Mutating an antibody Fv against ribosomal protein L29

The target is 50S ribosomal protein L29 from a Candidatus Aenigmatarchaeota archaeon: MLKDINDIKDTYNKIRQIESKLHKVKTLHSLGKLGIKETKSELLSLEGELNVLIKELPATERHYYYYKRLYGHPVKPAGKVHRSANR

The starting Fv, numbered sequentially along each chain, is: VH: EVQLVESGGALVQPGRSLRLSCAASGFTLSRSFMHWVRQAPGKGLEWVSGIYPDPDDKGYADSVKGRFTISRDNAKNSLYLQVNSLRAEDTALYYCVKFPNPFPPPRNPEDLKTYWGQGTLVTVSS VL: DIVMTQFPLSLPVTPGEPASISCRSSQSVLGSFGGYALDWYLQKPGQSPQLLIYLASKRHSGVPDRFSGSGSGTDFTLKISRVEAEDVGVYYCMQHFDDPTFGQGTRLEIK

In silico complex, binder last:
């Protein structure tokens, strides 16, 4: 079932929270404060949660995340002002 | 040169199953949003199923949920549709399709292109 | 599912005259990155469908400039400024904001 705009915004907020947690896990590992086994386990869990949230989005919104996974950060649309991709 | 070539359509009795195939050449299927669209004789276009770059991300029209299964074999660059429990209303020409994907603006111009196969005919008759 | 409703379903046109086809979606098809996920296809007799317009208003490569698309919100229009005999066929709008759905089709005929 398709969500209204507020539901989509809520899903994006949850995604940003997961992405923030992913960044924190990677940072702790690079600082030597989280071991390799714990890092792999946490990333796998967080990536699983992220995939569930991405699949809650309409197909067009999911295109951004799948494109990002394939090609890295997308080029912004010419002539339109739009929300930037996560960086 | 890009080609989508469908196969596997046949004349079958109700309740039977078929596996439709789509062989792609000239582009990489796994990076594309791929779809099956059908057209009953003399009728309009009906989206049936889609599979996205994440292969666990699949969609189905309500009329085929539970009976049809879309899949992709990346090594063979091929798309499949398993069609089970066929009914008379499933009689149609089945197209393998890539729609243009302008979201977000792509680095690869291929993503803006569209491709349709010639279709493979499924006839379900008692 | 997003329901796409086309009007009219049958469109007889005198050659050289304009034609207009309407398409309404049951909800917004505007992507958060801009642009409407709304395509127009033409299926000529005996052929596979061919793309005319994407993003509601952008002509696909090789499509004559007599074809134009417009619209906003949930209401979209395909216009042909001067109909030619080769334009005969069935026109479909299609949304891909979510799982794709097609309109019922508009049969354009020369009268």
């Amino acid at each position: 079932m398709l969500k209204d705009i507020n539901d989509i915004k809520d899903t994006y907020n949850k995604i940003r929270q997961i992405e923030s947690k992913l960044h924190k896990v990677k940072t702790l590992h690079s600082l030597g404060k989280l071991g390799i086994k714990e890092t792999k386990s946490e990333l796998l869990s967080l990536e699983g949660e992220l995939n569930v949230l991405i699949k809650e989005l309409p197909a067009t919104e999911r295109h951004y995340y799948y494109y990002k996974r394939l090609y890295g950060h997308p080029v912004k649309p010419a002539g339109k002002v739009h929300r930037s991709a996560n960086r | 040169e890009v080609q989508l070539v469908e196969s596997g359509g046949a004349l079958v009795q109700p309740g039977r199953s078929l596996r439709l195939s789509c062989a792609a050449s000239g582009f990489t299927l796994s990076r594309s949003f791929m779809h099956w669209v059908r057209q009953a004789p003399g009728k309009g276009l009906e989206w049936v199923s889609g599979i996205y770059p994440d292969p666990d991300d699949k969609g189905y029209a309500d009329s085929v949920k539970g009976r049809f299964t879309i899949s992709r074999d990346n090594a063979k660059n091929s798309l499949y549709l398993q069609v089970n429990s066929l009914r008379a209303e499933d009689t149609a020409l089945y197209y393998c399709v890539k729609f243009p994907n302008p979201f977000p603006p792509p680095r690869n111009p291929e993503d803006l292109k569209t491709y349709w196969g010639q279709g493979t005919l499924v006839t379900v008759s008692s | 599912d997003i329901v796409m409703t086309q009007f009219p379903l049958s469109l007889p046109v005198t050659p050289g005259e304009p034609a207009s086809i309407s398409c309404r979606s049951s909800q917004s098809v505007l992507g958060s990155f801009g642009g409407y996920a709304l395509d127009w296809y033409l299926q000529k007799p005996g052929q596979s469908p061919q793309l005319l317009i994407y993003l509601a208003s952008k002509r696909h490569s090789g499509v004559p400039d007599r074809f134009s698309g417009s619209g906003s919100g949930t209401d979209f229009t395909l216009k042909i400024s001067r109909v030619e005999a080769e334009d005969v066929g069935v026109y479909y709008c299609m949304q891909h904001f979510d799982d794709p759905t097609f309109g019922q089709g508009t049969r354009l005929e020369i009268k």

All structures and binding effects here are computed, and none has been checked by experiment.

What do heavy P53M and P105E do to the starting design? They bring a large predicted gain, and this mutant becomes the incumbent, the design on which further mutations are made. Heavy P53 rests against target Y66 and L70, while the methionine keeps only Y66. Heavy position 105 gives up target P77 and just grazes P74. Nearby, heavy P102 settles against target T60 and H63, and heavy Y52 shifts from target Y66 to A59. Removing the prolines may let the loops seat differently, but the contacts do not readily explain so large an effect.

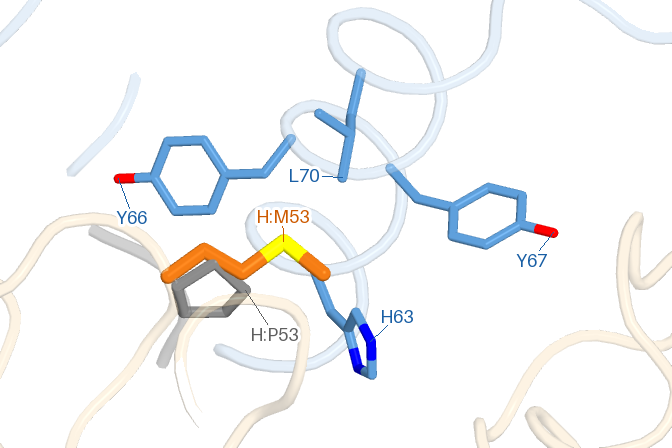
Heavy P53M is shown near target H63, Y66, Y67 and L70, with the old side chain gray, the new one orange and target residues blue. Here and below, any dashes link polar atoms that lie close in one sampled model; the text counts only contacts that most of the models share.

How does a mutant with heavy Y52F, light F33L and light F97R compare? It is predicted to bind more tightly, and all three mutations carry forward. Where heavy Y52 touches only target A59, the phenylalanine also lies against R62, H63 and Y66, suggesting that the ring fits this helical face better without its hydroxyl. Light L33 keeps target Y64 but lets go of T60. Light R97 retains backbone hydrogen bonds to target T60, loses the one to A59 and adds a salt bridge to E61. No single mutation can be given the credit.

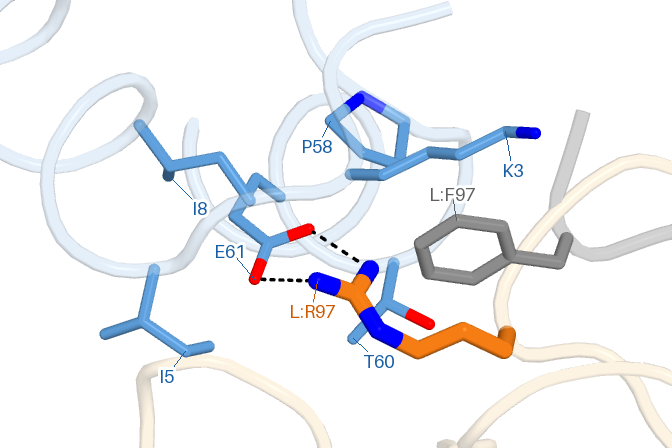
Light F97R is shown with target K3, I5, I8, P58, T60 and E61.

What follows from heavy D57E with light S32M? Computed binding goes down sharply, so the incumbent stays. Heavy D57 forms a salt bridge with target R62 and a hydrogen bond with Y66, while light S32 hydrogen-bonds to target E61. Glutamate holds its charge farther out and methionine has no hydroxyl, so either could upset these pairings. The mutant cannot be placed reliably on the target, leaving its contacts unknown.

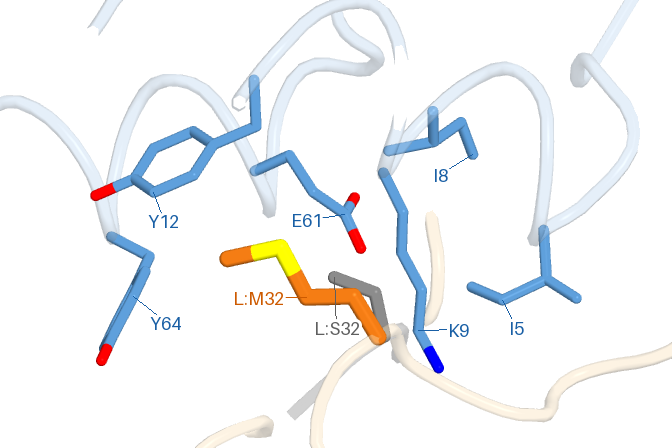
Light S32M is shown with target I5, I8, K9, Y12, E61 and Y64.

How do heavy D54Y, heavy P109R and light D98Q fare together? The mutant is far less likely to bind, by the model, and is dropped. In the incumbent, heavy D54 leans on target Y66, light D98 hydrogen-bonds to the backbone of target A59, and heavy P109 has no lasting contact. Removing two acids and adding an arginine may be unfavorable near target K55 and R62, though there is no dependable bound structure to confirm this.

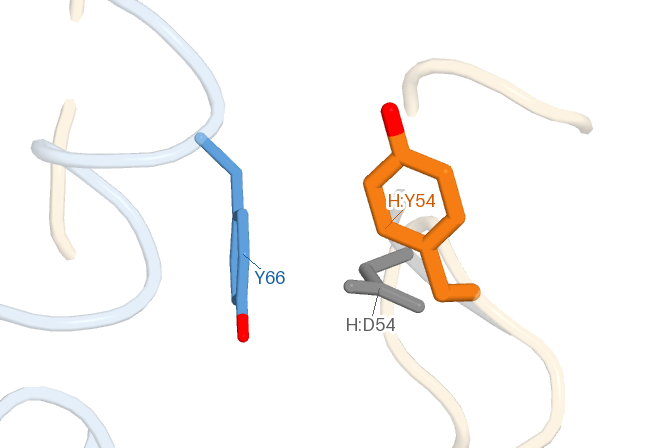
Heavy D54Y is shown beside target Y66, with the mutant laid onto the earlier design's pose.

What is the effect of heavy L112I with light H96Q? The result is a large predicted loss, and neither is kept. Heavy L112 makes no persistent contact, and light H96 bonds to target T60 through its backbone, which glutamine could also do. These contacts do not explain the loss, and the mutant's placement is uncertain. One or both side chains may help support the binding loops.

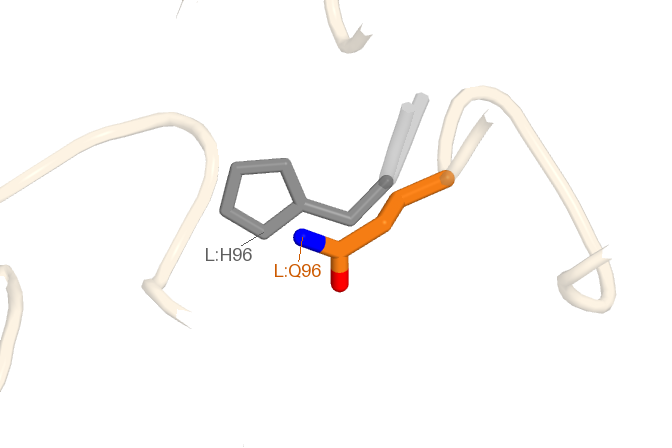
Light H96Q is shown with no target residue close enough to be drawn.

What happens with heavy F33L and N101V? Computed binding goes up, making this mutant the incumbent. Leucine preserves the phenylalanine's contact with target H63, and valine sits against that same histidine, which the asparagine only brushes. Compact nonpolar side chains plausibly suit the surface of its ring, although the two contributions cannot be separated. The gain comes despite heavy E105 losing its hydrogen bond to target Y64.

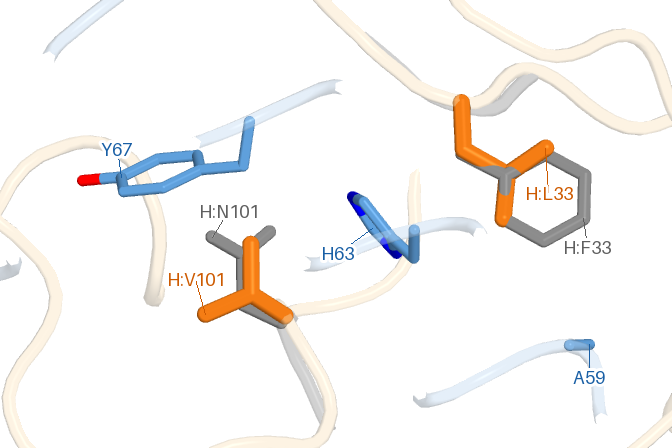
Heavy N101V and F33L are shown with target A59, H63 and Y67.

Where do heavy D56Q, D57Y and N108E lead? This mutant is predicted to bind much more weakly and is set aside. Heavy D56 hardly reaches target K55, and heavy N108 uses its backbone to bond to target Y67. Heavy D57 has the most evident side-chain role, and tyrosine cannot reproduce its salt bridge to target R62. That is a plausible cause, but no convincing bound arrangement emerges to check it against.

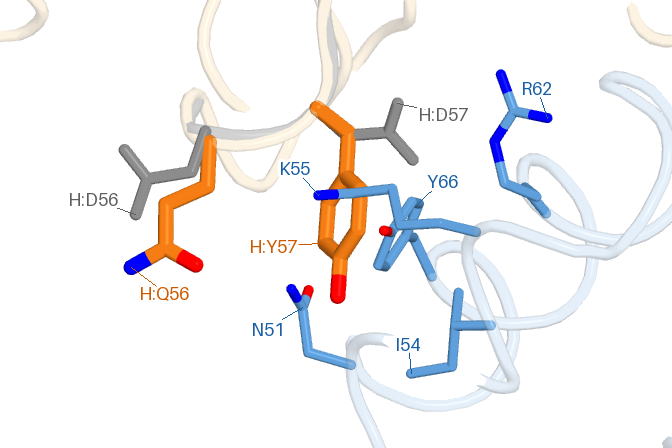
Heavy D57Y and D56Q are laid onto the earlier design's pose, near target N51, I54, K55, R62 and Y66.

What about heavy D57I with heavy V101F? A large predicted loss leaves the incumbent in place. Isoleucine can supply neither the aspartate's charge for target R62 nor its hydrogen bond to Y66, and phenylalanine may crowd target H63 where valine fits. Both ideas rest on the incumbent's structure, since the mutant has no trustworthy placement.

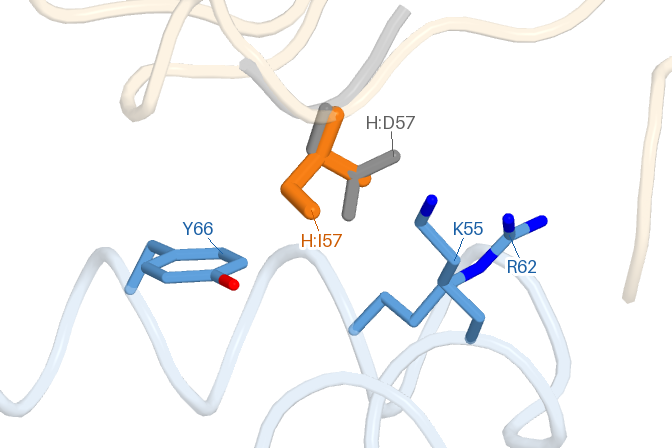
Heavy D57I is shown with target K55, R62 and Y66.

How does the design respond to heavy D57G and E105L? It is predicted to bind worse, and the pair is discarded. Glycine barely reaches target R62, giving up the salt bridge and the contacts with K55 and Y66. Heavy position 105 loses only a glancing touch on target P74 and V75. A new salt bridge from heavy D54 to target R69 apparently fails to make up the difference.

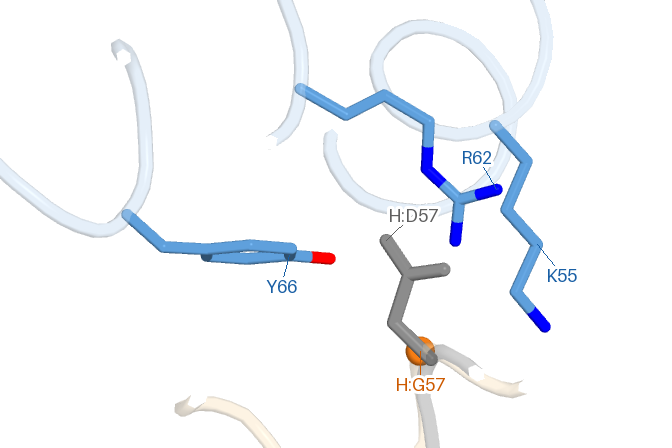
Heavy D57G is shown with target K55, R62 and Y66.

What comes of heavy R107I with light R97Y? Predicted binding is about the same, so the incumbent remains. Heavy I107 keeps the backbone bond to target Y67 and still lies against Y67 and Y71, but loses V75 and the bond to the Y71 backbone. Light Y97 exchanges the salt bridge to target E61 for contact with L2 and T60 and a backbone bond to A59. Neither arginine's charge appears essential, though opposing effects could cancel.

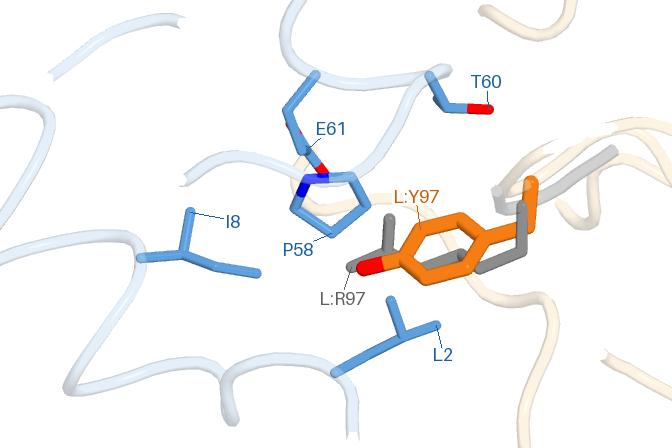
Light R97Y is shown with target L2, I8, P58, T60 and E61.

How do heavy D57E, heavy V101H and light Q27W perform? Computed binding falls steeply, and none is retained. Heavy E57 still hydrogen-bonds to target Y66 but loses K55 and the salt bridge to R62, which now pairs with light D98. Heavy H101 meets target Y67 in place of H63, and light W27 touches target L2 without the glutamine's hydrogen bond. The changes at heavy 57 suggest that side-chain length matters as well as charge, although all three mutations may contribute.

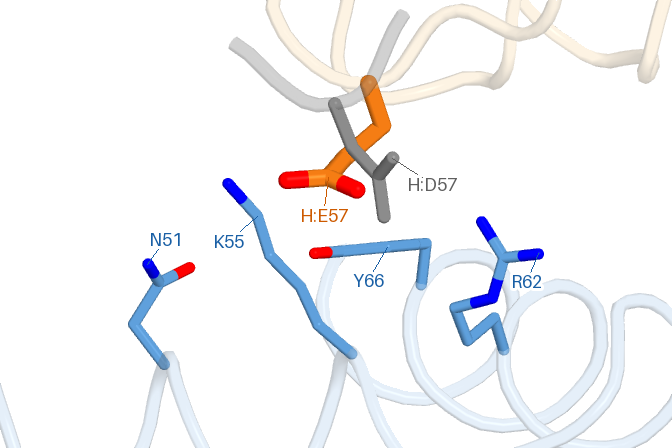
Heavy D57E is shown with target N51, K55, R62 and Y66.

What do heavy D111N and light G31S do? They leave computed binding essentially level and are not adopted. Asparagine keeps the aspartate's hydrogen bond and contact with target Y67, so that interaction seems not to need a charge. Light S31 touches target T60, whereas the glycine skims E61. Heavy R107 loses contacts with target Y67 and Y71 as heavy V101 and E105 pick up Y67, perhaps an even exchange.

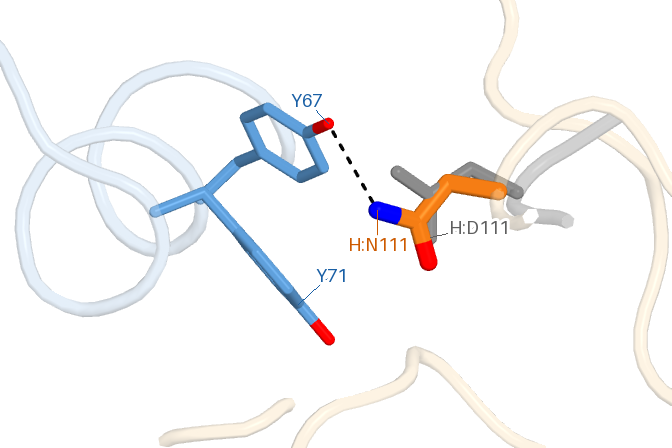
Heavy D111N is shown with target Y67 and Y71.

What results from heavy D56S, heavy N108D and light S32R? There is no clear predicted change, and the incumbent holds. Heavy S56 gains hydrogen bonds to target K55, and heavy D108 preserves the backbone bond to target Y67. Light R32 lies against target E61 but loses the serine's hydrogen bonds and forms no salt bridge, a reminder that neighboring opposite charges do not always pair. Gains and losses may balance.

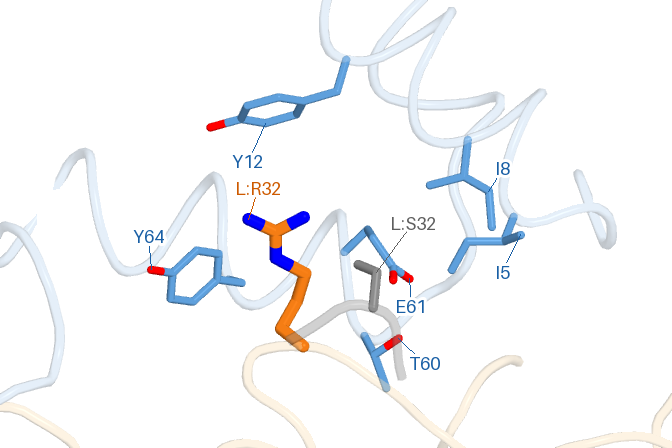
Light S32R is shown with target I5, I8, Y12, T60, E61 and Y64.

How does a mutant carrying heavy M53P, heavy R107P and light L33H fare? It is predicted to bind more weakly and goes no further. In the incumbent, heavy M53 spans target H63, Y66, Y67 and L70, while proline reaches only Y66. Heavy P107 stays against target Y67 and Y71 but loses the hydrogen bonds, consistent with proline having no donor. Light H33 keeps target Y64 and adds Y12. Reduced packing and lost bonds on the heavy chain could both account for the decline.

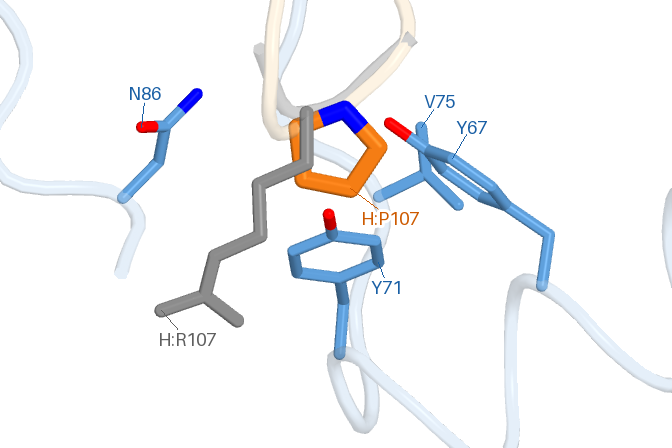
Heavy R107P is shown with target Y67, Y71, V75 and N86, with the old binder laid onto the new pose.

What is the outcome of heavy D111E with light R97K? The pair gives a predicted loss and is left behind. Both charges are conserved, yet heavy E111 touches target Y67 without hydrogen-bonding to it. Light K97 maintains the salt bridge to target E61 and the backbone bonds to T60. The extra length at heavy 111 is therefore the likelier cause, which fits the earlier tolerance of the aspartate-sized asparagine.

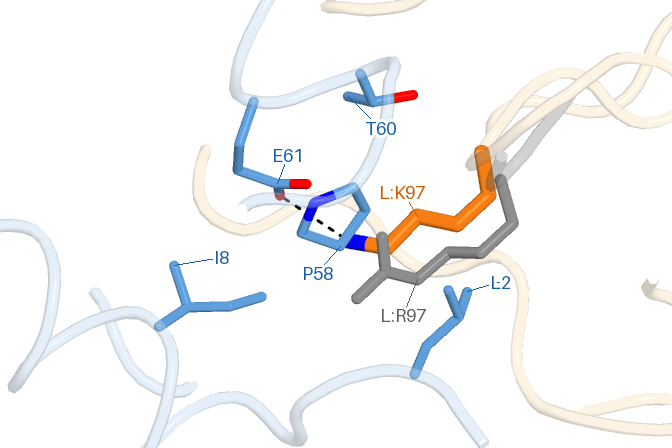
Light R97K is shown with target L2, I8, P58, T60 and E61.

What happens when heavy P104E accompanies light R97Y? The mutant is predicted to bind about as well as the incumbent, which stays. Heavy position 104 only grazes target P74 with either side chain. Light Y97 again gives up the salt bridge to target E61 while holding P58 and bonding to the backbone of A59 and T60. This suggests that backbone pairing matters more here than charge.

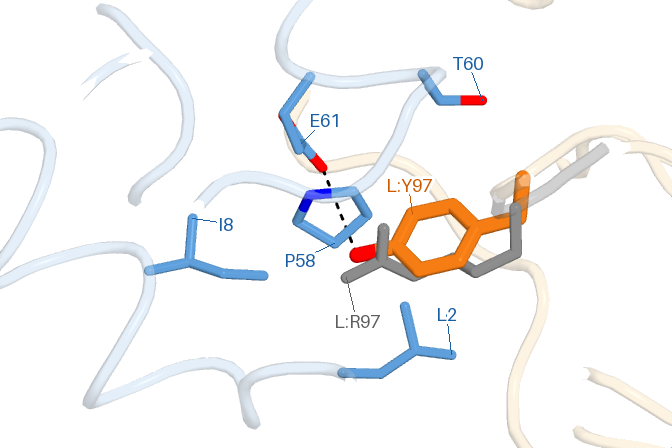
Light R97Y is shown among target L2, I8, P58, T60 and E61.

How do heavy R31S and P104L compare with the incumbent? Computed binding hardly moves, and neither is taken up. Heavy S31 loses the arginine's hydrogen bond and contact with target Y71 and scarcely reaches L70, while heavy L104 has no steady partner. These positions seem to contribute little, even though the arginine visibly touches the target.

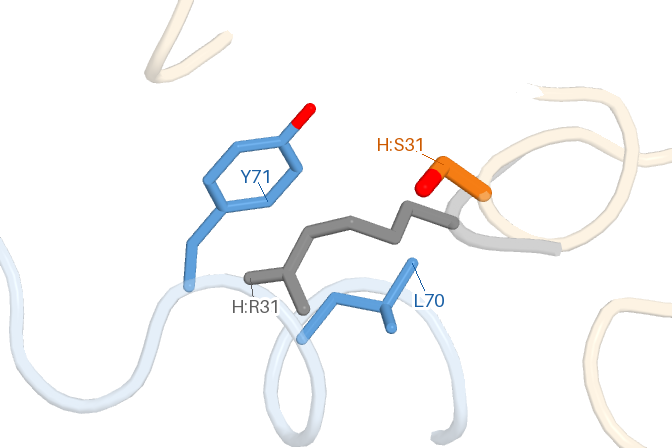
Heavy R31S is shown with target L70 and Y71.

The best design overall combines heavy F33L, Y52F, P53M, N101V and P105E with light F33L and F97R. It is predicted to bind far more tightly than the start, with a confidently modeled interface.

Its sequence is: VH: EVQLVESGGALVQPGRSLRLSCAASGFTLSRSLMHWVRQAPGKGLEWVSGIFMDPDDKGYADSVKGRFTISRDNAKNSLYLQVNSLRAEDTALYYCVKFPVPFPEPRNPEDLKTYWGQGTLVTVSS VL: DIVMTQFPLSLPVTPGEPASISCRSSQSVLGSLGGYALDWYLQKPGQSPQLLIYLASKRHSGVPDRFSGSGSGTDFTLKISRVEAEDVGVYYCMQHRDDPTFGQGTRLEIK

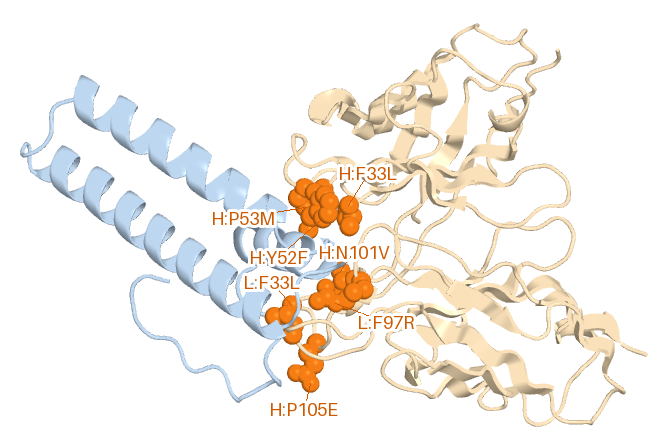
The whole final complex is shown with the target pale blue, the binder pale orange and the side chains that differ from the start as orange spheres.

The predictions favor a binder that covers the target's helical face from A59 to Y71 with nonpolar side chains and precisely placed polar ones. Heavy L33, F52, M53 and V101 gather around target H63, with the phenylalanine and methionine extending to Y66, while light L33 covers target Y64. Aspartate is favored at heavy 57, where it engages target R62 and Y66: every mutant replacing it shows a predicted loss, though each also carries other mutations. Heavy 111 appears to need a short hydrogen-bonding side chain, aspartate or asparagine, for target Y67.

Light positions 96 to 98 hold target P58 to T60 largely through hydrogen bonds involving the backbone, with arginine or tyrosine both acceptable at light 97. Heavy 31 and 104 look permissive. The predictions argue against prolines at heavy 53 and 107, bulky rings at heavy 101 and lengthening the acids at heavy 57 and 111, and they suggest caution in changing light H96 or D98. Each of these preferences is inferred from mutations made in combination.